Student: One residue on this target catches my eye, a phenylalanine on a strand, the only strand residue in a site otherwise made of helices and loops. The target is a DUF2218 domain-containing protein from Gammaproteobacteria, and the binder is a nanobody.
Target sequence: MKTLKAHVSTPHGERYIARLCRHFSHKIPATWEGTRGEIHFDMGTCKLEANETALLLRAEAENGENVQTVADVTGSHLERFAAGGREGEKLTVAWAP
Starting nanobody sequence: QVQLVESGGGSVQAGGSLRLSCAASGYTLDIFAMGWFRQAPGKEREGVAALRTYGGSTYYADSVKGRFTVSLDNAKNTVYLQMNSLKPEDTALYYCAASDRYTSRYLDPSAYDYWGQGTQVTVSA

Modelled complex:
């Protein structure tokens, strides 16, 4: 099991969780409730949690290539949605073990 | 919402080489896999080579391993197929395809919803 984590400073984490999970749920299993969400890709899982100041992301997979793929897909979508949404935020998602 | 345009097909003698290109445009954020498929007359479409657009892993049909190379230029959203040591059996209409399904079935045509028009490759003896 390999893990990558990201801490994204934003007051809009709950809204981003809903938007990300709704987007992916059209294609793959994704669920969310309140301040938590999960996205289940074939090659791994991304878990999401928000508090008042941050959105916390946790990518998990069996190997380093797959965990990096989960992180890259999720991070790219978050950055795109934040910039193009009504929040208009420029986020940079940085991942670390 | 994704358009795919292939180029590079043609006629070549056995043992020769060709390089196919496929440019993707439109909404590409959700494109997870791109690949090359081929169909010879009277046969079903089959996967040839594919890659994961996030992370770059590549997948090949047994019949082309060691001869064909698939690659991606992310800056141009363009996937290539370098075909070396071509055989008459490689003669087919070659299609570029893209998938936004986030699945691991990279050489399965049923996993792909976006298709190019195809480019003919003809290999003579």
């Amino acid at each position: 099991m390999k893990t990558l984590k990201a801490h994204v400073s934003t007051p809009h984490g709950e809204r981003y969780i809903a938007r990300l999970c709704r987007h992916f749920s059209h294609k793959i299993p994704a669920t969310w409730e309140g301040t938590r969400g999960e996205i289940h890709f074939d090659m791994g899982t991304c878990k999401l949690e928000a508090n008042e100041t941050a959105l916390l992301l946790r990518a998990e997979a069996e190997n380093g290539e797959n965990v990096q793929t989960v992180a890259d897909v999720t991070g790219s979508h978050l950055e795109r949605f934040a910039a193009g949404g009504r929040e208009g935020e420029k986020l940079t998602v940085a991942w670390a073990p | 919402q994704v358009q795919l345009v292939e180029s590079g097909g043609g006629s070549v003698q056995a043992g020769g080489s060709l390089r196919l290109s496929c440019a993707a445009s439109g909404y590409t954020l959700d494109i997870f896999a791109m690949g090359w498929f081929r169909q010879a007359p009277g046969k079903e479409r089959e996967g040839v080579a594919a890659l994961r657009t996030y992370g770059g892993s590549t997948y090949y049909a047994d019949s082309v391993k060691g001869r064909f190379t698939v690659s991606l230029d992310n800056a141009k959203n363009t996937v290539y197929l370098q075909m070396n040591s071509l055989k008459p059996e490689d003669t087919a209409l070659y299609y570029c395809a893209a998938s936004d399904r986030y699945t691991s079935r990279y050489l399965d045509p049923s996993a792909y919803d976006y298709w190019g028009q195809g480019t003919q490759v003809t290999v003579s003896a």
What surrounds that phenylalanine, and how far can I trust the picture?

Tutor: It is Phe41, and with the target's Phe24, Ile28 and Val73 it makes a greasy patch. Around the patch the target is charged and polar: Lys27 and Arg80 are positive, Glu65 and Asp72 negative, and His23 and His77 lie nearby. In the starting model, the binder's Tyr102 covers the patch from the third loop, while the first two loops reach the surrounding helices. Nothing here was measured in a lab; structures and binding effects alike are computational predictions. Residues are counted straight along each chain, not by an antibody scheme.

Student: The first round combines Y54F in the binder's second loop with R101E and S104R in its third. Does this set leave binding unchanged?

Tutor: No, binding is predicted to go down, and by a lot, so the parent sequence stays as it is. In the parent, Tyr54 packs against the target's Asp72 and Val73, Arg101 just grazes Ile28, and the backbone of Ser104 hydrogen-bonds to Asp42. With the three mutations, the model can't place the binder reliably, so there are no new contacts to read. Perhaps a long, charged arginine crowds the spot where a small serine sat, but the round can't separate the three.

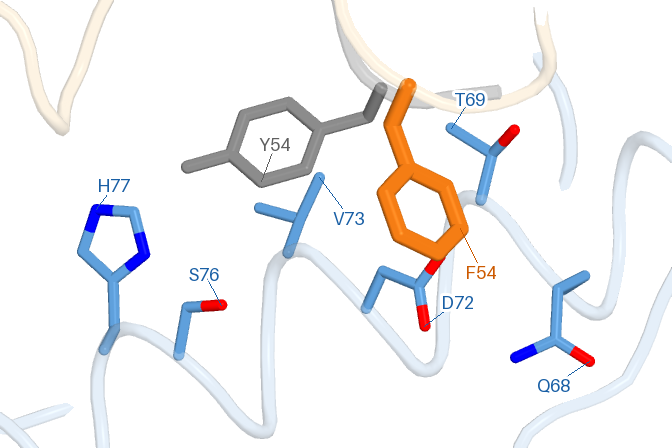
Y54F, with the old side chain in gray, the new one in orange and target residues including Asp72, Val73 and His77 in blue; the variant is laid onto the earlier pose. The close-ups each come from a single predicted structure, whose polar contacts are dashed; the text goes by what most predictions agree on, which may be fewer bonds.

Student: Now Y27F in the first loop and Y102F in the third, each removing one hydroxyl. How would the pair change the binder's engagement with the target?

Tutor: It is predicted to weaken engagement greatly, and the parent sequence is kept. Tyr102 packs on Phe24, Lys27, Ile28, Phe41 and Val73 of the target and also hydrogen-bonds to His77. Tyr27 only brushes His23. The mutated binder has no dependable placement. Phenylalanine keeps the ring but can't make the side chain's hydrogen bond, which may be part of the cost.

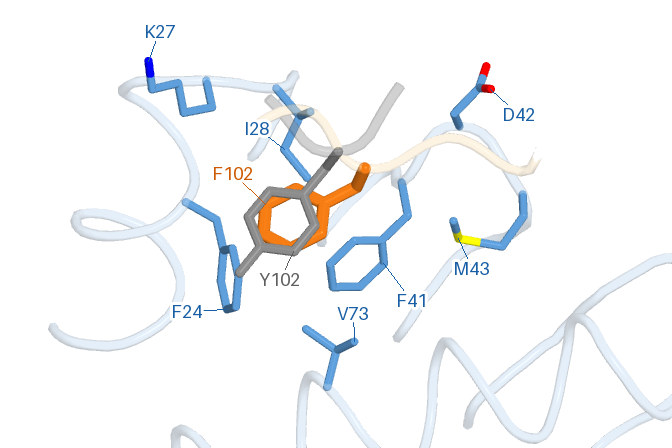
Y102F beside the target's Phe24, Lys27, Phe41 and Val73.

Student: The next set is T53V and S57R in the second loop, with L107M in the third. Can you tell me whether it improves or worsens binding to the target?

Tutor: It worsens it, according to the prediction, plainly but not drastically. The parent sequence remains. The binder still docks, and at position 57 a hydrogen bond to the target's Glu65 becomes a salt bridge. Arg52 also gains a salt bridge with Asp72, and Tyr54 reaches Ser76 and His77. Against that, Leu29 and Asp30 let go of His77, and Arg52 loses its hydrogen bond to Asn66. Positions 53 and 107 have no steady target contact before or after. Gains and losses are mixed, so the contacts don't really explain the drop.

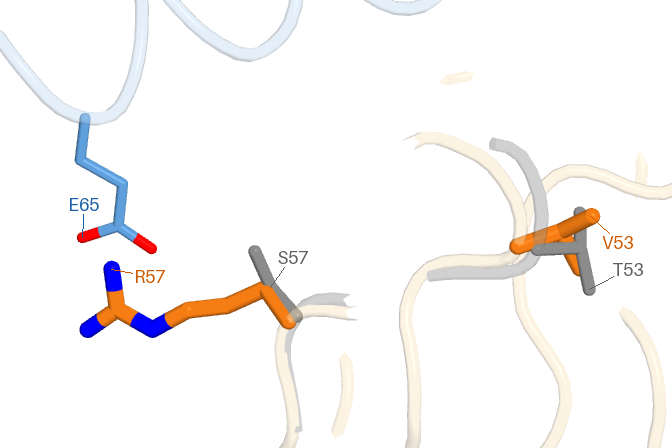
S57R and T53V near the target's Glu65, with the old binder laid onto the new pose.

Student: Next come Y27E and L29R in the first loop and G55N in the second. Does this trio weaken binding?

Tutor: Yes, it does in the prediction, and severely; the parent sequence stands. Leu29 had packed on the target's His77 and Arg80, while Tyr27 and Gly55 made only passing contact with His23 and Thr69. Now no trustworthy pose emerges. A likely problem is L29R, which brings a positive charge up to the positive Arg80, though the other two mutations could share the blame.

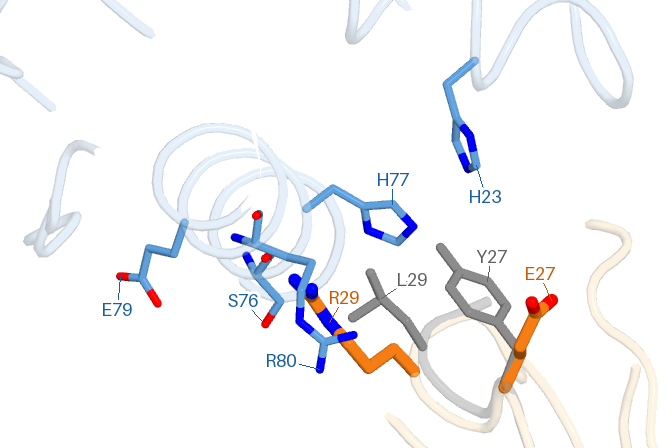
L29R and Y27E near the target's His23, His77 and Arg80, with the variant laid onto the earlier pose.

Student: This round has Y54S and G55N in the second loop and Y102W in the third. Does it leave binding unchanged?

Tutor: No, binding is expected to go down, again by a large margin, and the parent sequence is retained. Tyr54 had been packing on the target's Asp72 and Val73, and Tyr102 on the greasy patch around Phe41; Gly55 merely skims Thr69. The variant can't be positioned with confidence. Serine is probably too small to cover what Tyr54 covered, but Trp102 and Asn55 changed at the same time.

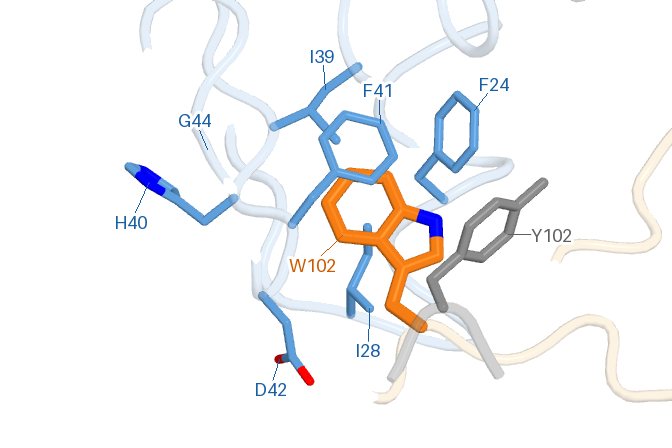
Y102W near the target's Phe24, Ile28, Phe41 and Asp42, with the variant laid onto the earlier pose.

Student: Here are L29Y in the first loop and D100E in the third. How would they change the binder's engagement with the target?

Tutor: They are predicted to weaken it strongly, so the parent sequence carries on. Leu29 packs on the target's His77 and Arg80, and Asp100 forms a salt bridge with Lys27. After the change the model finds no placement it can stand behind. Glutamate keeps the negative charge, so the old contacts alone don't explain so large a loss.

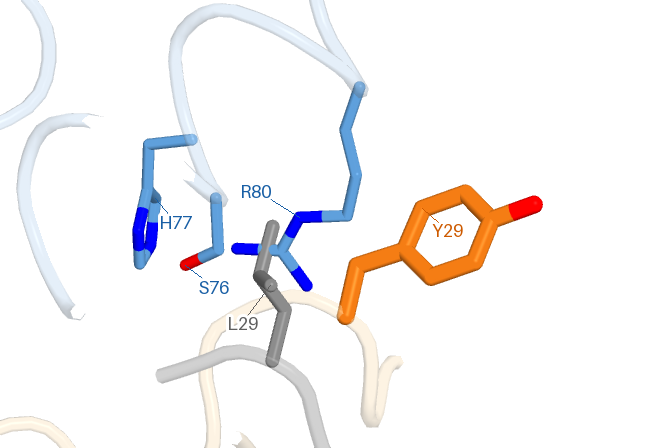
L29Y near the target's Ser76, His77 and Arg80.

Student: Next, one mutation per loop: D30S, G55V and R101S. Can you tell me whether they improve or worsen binding to the target?

Tutor: They worsen it in the prediction, by a wide margin, and the parent sequence is unchanged. Asp30 hydrogen-bonds to His23 and His77 of the target, whereas Gly55 and Arg101 have only slight contact with Thr69 and Ile28. The new binder's position is too uncertain to interpret. Losing the negative charge of Asp30 may matter on a surface with histidines, Lys27 and Arg80 close by, but the effect can't be pinned on that mutation.

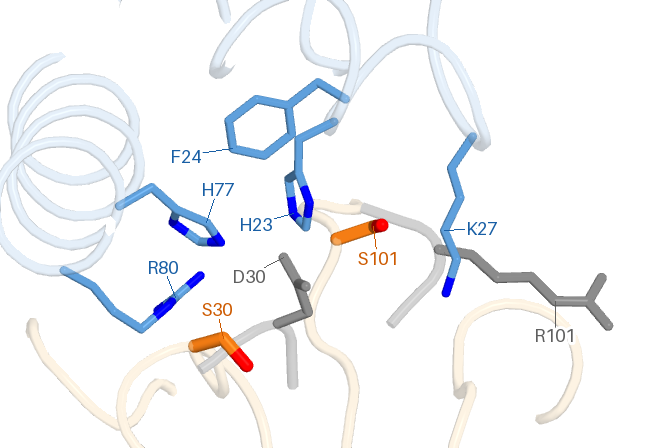
D30S and R101S near the target's His23, Lys27, His77 and Arg80.

Student: D30S returns, this time with Y54H and Y102H. Does this combination weaken binding?

Tutor: Yes, a large loss is predicted, and the parent sequence holds. Three contact residues change together: Asp30 at His23 and His77, Tyr54 at Asp72 and Val73, and Tyr102 on the greasy patch. No credible pose survives. Histidine is smaller and more polar than tyrosine, so it probably suits the patch of Phe24 and Phe41 less well.

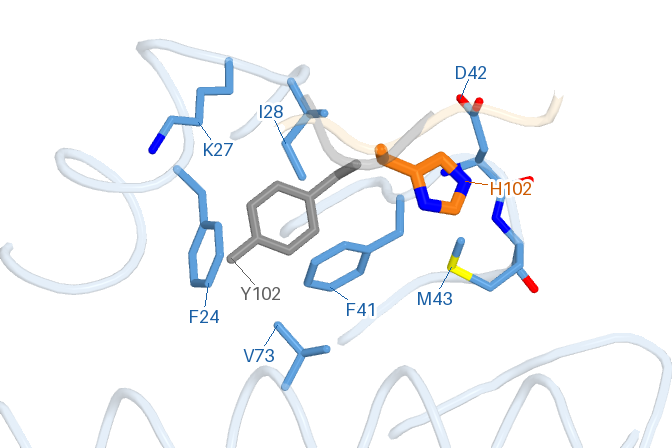
Y102H near the target's Phe24, Lys27, Phe41 and Val73, with the variant laid onto the earlier pose.

Student: Now Y54Q in the second loop, with T103F and S104T side by side in the third. Does this leave binding unchanged?

Tutor: No, binding is predicted to go up, and by a lot. This becomes the new parent sequence. Gln54 still packs on the target's Asp72 and Val73 and adds Ser76. Thr104 packs on Met43, where the backbone of Ser104 had hydrogen-bonded to Asp42, and Phe103 lightly touches Met43. Elsewhere, Asp30 gives up both histidines for a salt bridge with Arg80, Arg52 gains one with Asp72, Tyr59 hydrogen-bonds to Glu65, and Leu29 leaves His77. The new pairs of opposite charge probably help, but the round doesn't show which mutation brings them about.

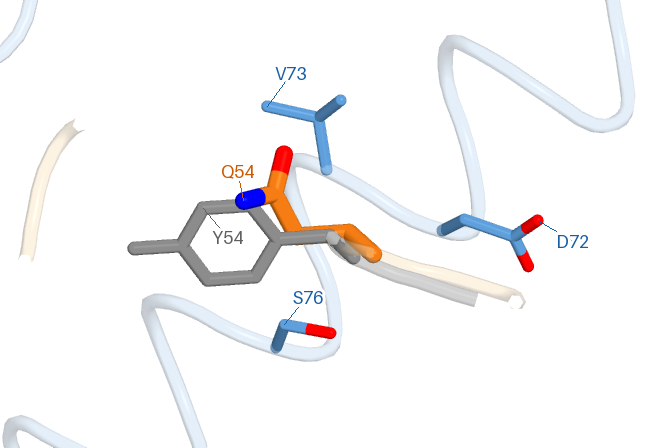
Y54Q near the target's Asp72, Val73 and Ser76, with the old binder laid onto the new pose.

Student: On that new parent sequence, D30S and F32L both fall in the first loop. How would they change the binder's engagement with the target?

Tutor: They are predicted to weaken it greatly, and the parent sequence is kept. Asp30 now holds the target's Arg80 in a salt bridge, and Phe32 packs on Thr69 and Val73. With both replaced, the placement becomes unreliable. Serine has no charge to pair with Arg80, a plausible reason, though F32L may contribute too.

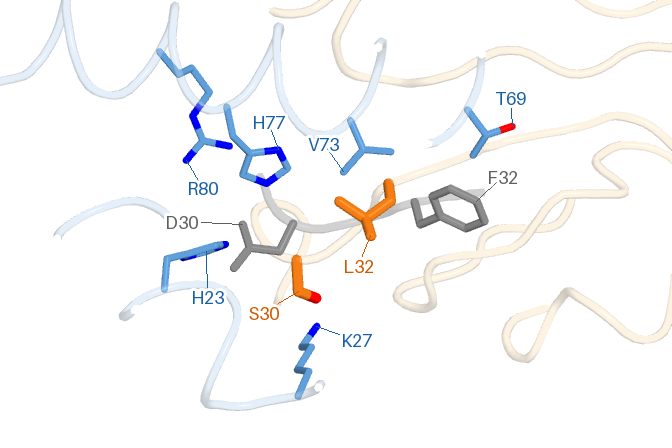
F32L and D30S near the target's Thr69, Val73 and Arg80.

Student: The first loop again, with L29R and F32M. Can you tell me whether they improve or worsen binding to the target?

Tutor: They worsen it, the model suggests, and the effect is large. The parent sequence stays. Leu29 only touches Arg80 lightly in this parent, while Phe32 packs on the target's Thr69 and Val73. The variant yields no pose worth reading. Methionine is greasy but lacks the aromatic ring, which may cost packing, and Arg29 again sets like charge beside Arg80.

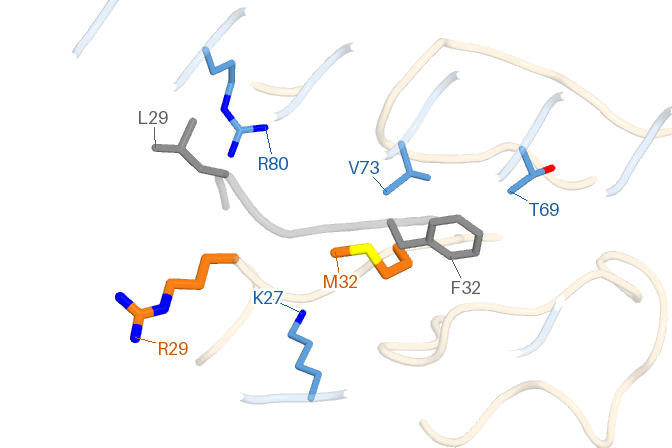
F32M and L29R near the target's Thr69, Val73 and Arg80.

Student: Next, T53V and Q54Y in the second loop are joined by F103S in the third. Does this trio weaken binding?

Tutor: Yes, by a large amount in the prediction, so the parent sequence remains. Here the binder does keep a readable pose. Tyr54 packs on Asp72 and Val73 but not Ser76, Ser103 grazes Asp42 instead of Met43, and Val53 touches nothing steadily. Asp30 swaps its salt bridge with Arg80 for a hydrogen bond to His23 and packing on Lys27, and Leu29 packs on His77. Arg52 loses its salt bridge with Asp72, and the backbone of Asp100 its hydrogen bond to Lys27. Losing two salt bridges likely accounts for part of the fall.

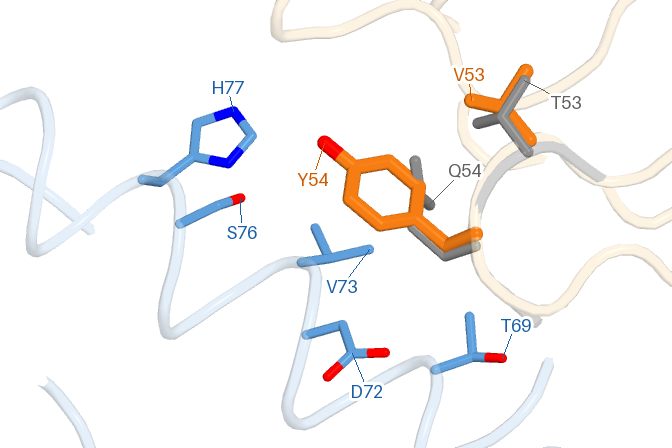
Q54Y and T53V near the target's Asp72, Val73 and His77, with the old binder laid onto the new pose.

Student: What about T53V and Q54Y alone, with Phe103 left in place? Does this pair leave binding unchanged?

Tutor: No, binding is predicted to go up, a plain gain, and this is the new parent sequence. Tyr54 packs on the target's Asp72, Val73, Ser76 and now His77, and the backbone of Leu29 gains a hydrogen bond to Arg80. Val53 still has no steady contact. Tyrosine's broad ring probably explains the wider packing. The previous round differs only by F103S, so that mutation is what turns a gain into a large loss, although Phe103 itself barely meets the target.

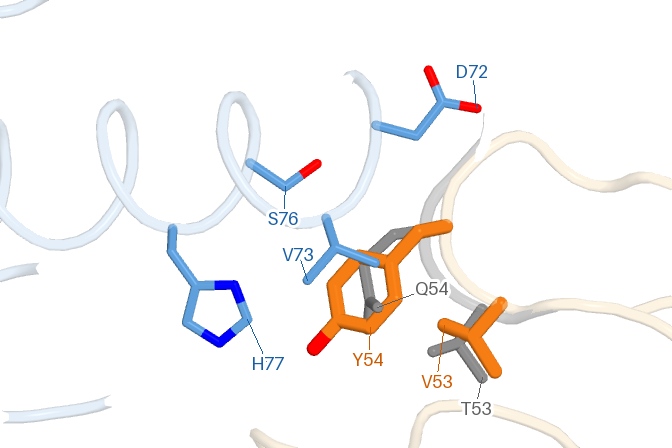
Q54Y and T53V near the target's Asp72, Val73, Ser76 and His77.

Student: Now three aromatic replacements: Y54W and G55F in the second loop, F103Y in the third. How would they change the binder's engagement with the target?

Tutor: They are predicted to weaken it substantially, and the parent sequence is retained. Tyr54 packs on four target residues, Asp72, Val73, Ser76 and His77, while Gly55 skirts Asp72 and Phe103 skirts Met43. The changed binder can't be placed securely. A bulky ring at position 55, where glycine has no side chain at all, may well crowd the surface, but the other two mutations aren't cleared.

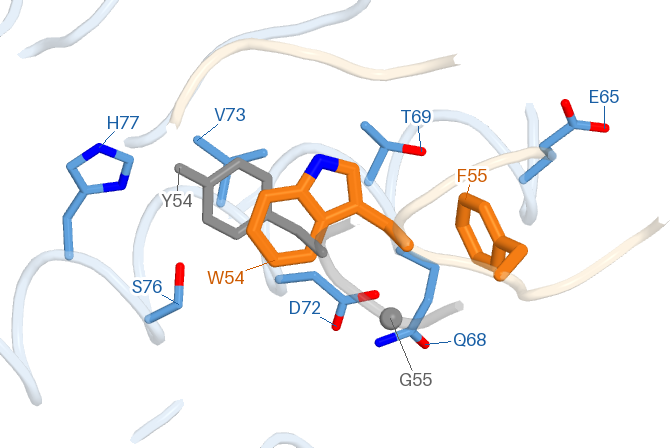
Y54W and G55F near the target's Thr69, Asp72, Val73 and His77.

Student: This round sets L29W in the first loop beside Y102I and T104F in the third. Can you tell me whether it improves or worsens binding to the target?

Tutor: It worsens it, with a large predicted drop, and the parent sequence continues. Tyr102 packs on Phe24, Ile28, Phe41 and Val73 of the target, Thr104 packs on Met43, and the backbone of Leu29 hydrogen-bonds to Arg80. Afterward no firm pose is left. Isoleucine is greasy enough for the patch but has no aromatic ring, a probable weakness, though not a proven one with three mutations together.

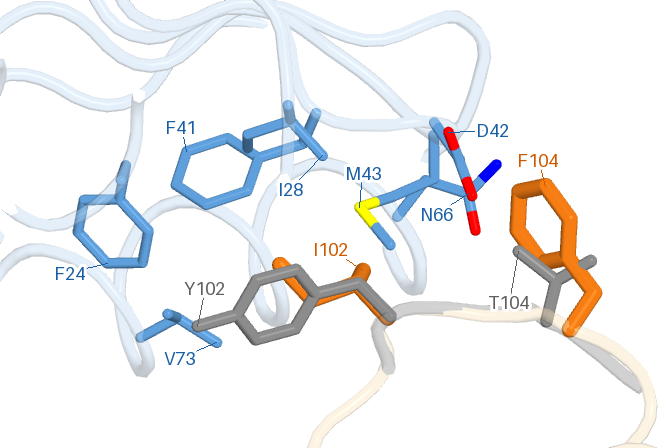
Y102I and T104F near the target's Phe24, Phe41, Met43 and Val73.

Student: Next are D30P and F32M in the first loop and D100N in the third. Does this set weaken binding?

Tutor: Yes, heavily, by the model's estimate, and the parent sequence stays put. Asp30 has its salt bridge with the target's Arg80, Phe32 packs on Thr69 and Val73, and the backbone of Asp100 hydrogen-bonds to Lys27. The variant's placement can't be relied on. Proline carries no charge to pair with Arg80, which likely hurts, but the share of each mutation is unknown.

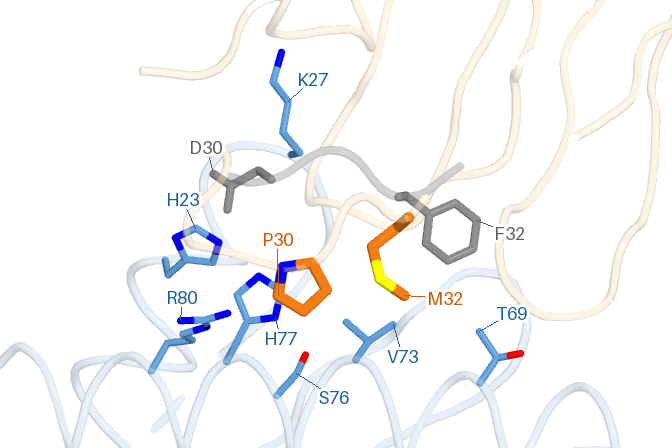
F32M and D30P near the target's Thr69, Val73 and Arg80.

Student: Now L29Q and M34L in the first loop, with S57K in the second. Does this trio leave binding unchanged?

Tutor: No, binding is predicted to go up, a plain improvement, and the trio joins the parent sequence. Gln29 keeps the backbone hydrogen bond to the target's Arg80 and also packs on it. Lys57 comes lightly against Glu65, where Ser57 had no steady contact, and position 34 doesn't touch the target either way. A neutral, polar glutamine probably sits comfortably beside Arg80, but the gain belongs to the three together.

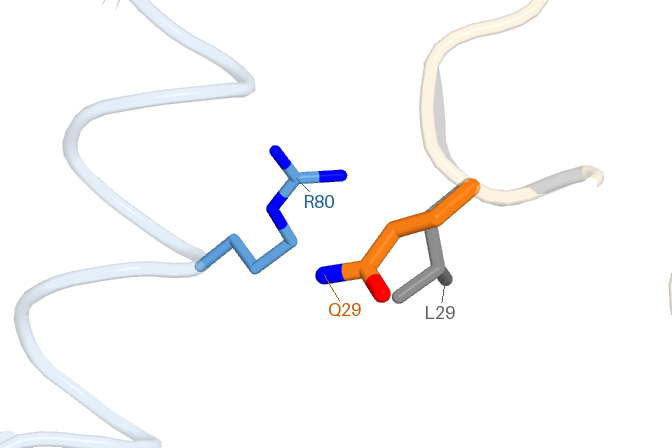
L29Q beside the target's Arg80.

Student: The second loop takes all of the next set: R52A, Y54L and K57N. How would it change the binder's engagement with the target?

Tutor: It is predicted to weaken it severely, so the parent sequence is kept. Arg52 hydrogen-bonds to and packs on the target's Thr69 and forms a salt bridge with Asp72. Tyr54 packs on Asp72, Val73, Ser76 and His77, and Lys57 lightly meets Glu65. None of this can be traced in the variant, whose pose is unreliable. Alanine can't replace arginine's charge, a likely part of the loss.

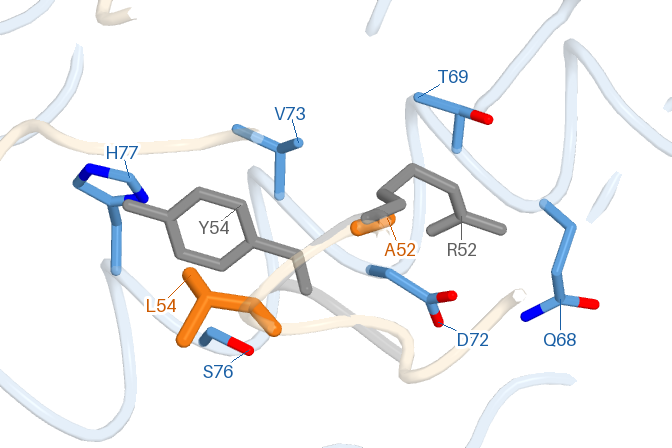
Y54L and R52A near the target's Thr69, Asp72, Val73 and His77, with the variant laid onto the earlier pose.

Student: And R52P with Y59W in the second loop, plus Y102F in the third? Can you tell me whether they improve or worsen binding to the target?

Tutor: They worsen it, with another large predicted loss, and the parent sequence is untouched. Arg52 has the contacts just described, Tyr59 hydrogen-bonds to and packs on the target's Glu65, and Tyr102 covers the greasy patch while hydrogen-bonding to Lys27. The model again fails to seat the binder convincingly. Proline, like alanine, has no charge to offer Asp72, but three contact residues changed at once.

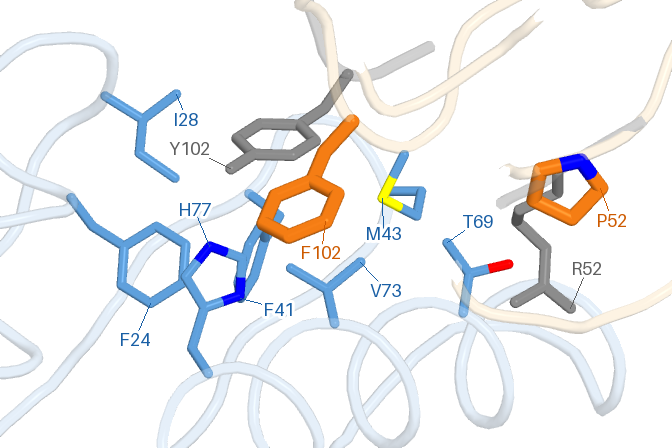
Y102F and R52P near the target's Phe24, Phe41, Thr69 and Val73, with the variant laid onto the earlier pose.

Student: So which design comes out best overall?

Tutor: The parent sequence as it stood after L29Q, M34L and S57K. It also carries T53V, T103F and S104T, and position 54 is back to its original tyrosine. It is predicted to bind far better than the starting nanobody, though whether it really binds is unknown.
Final nanobody sequence: QVQLVESGGGSVQAGGSLRLSCAASGYTQDIFALGWFRQAPGKEREGVAALRVYGGKTYYADSVKGRFTVSLDNAKNTVYLQMNSLKPEDTALYYCAASDRYFTRYLDPSAYDYWGQGTQVTVSA

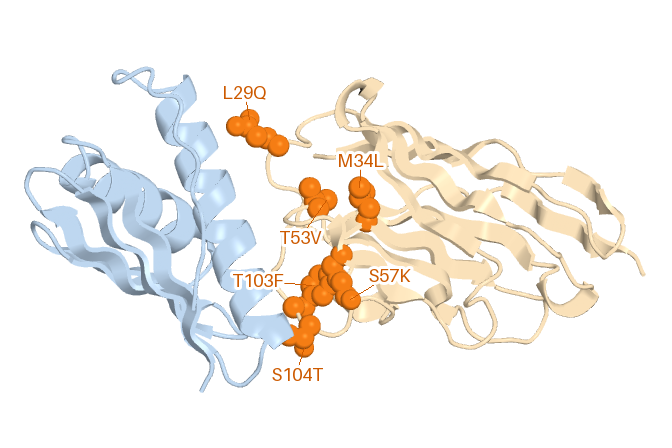
The whole final complex, with the target in pale blue, the binder in pale orange and the side chains that differ from the start as orange spheres.

Student: What, then, does this target want from a binder?

Tutor: The predictions favor a tyrosine at binder position 102, over the target's Phe24, Ile28, Phe41 and Val73. Every set that put phenylalanine, tryptophan, histidine or isoleucine there fell far, though never with that mutation alone. They also favor tyrosine at 54, against Asp72, Val73, Ser76 and His77. Glutamine appeared there in one successful set, but tyrosine, arriving with T53V, did better still.

Charge should be matched. Keep a negative residue at 30 for Arg80 and a positive one at 52 for Asp72, and keep Asp100 near Lys27, where even glutamate came with a loss. Phe32 is best left aromatic against Thr69 and Val73, and Tyr59 left at Glu65. At 29, beside Arg80, glutamine belongs to a winning set, while arginine, tyrosine and tryptophan appear only in losing ones. At 57, facing Glu65, lysine came with a gain but arginine with a loss, so opposite charge alone is no guarantee.

Near Met43, a small threonine at 104 is favored over arginine or phenylalanine. Phe103 should stay: changing it to serine is the one loss traced to a single mutation. Avoid adding bulk at Gly55, since asparagine, valine and phenylalanine all came with large losses. Most of these mutations were tried in company, so treat each lesson as a well-supported guess to be tested one position at a time.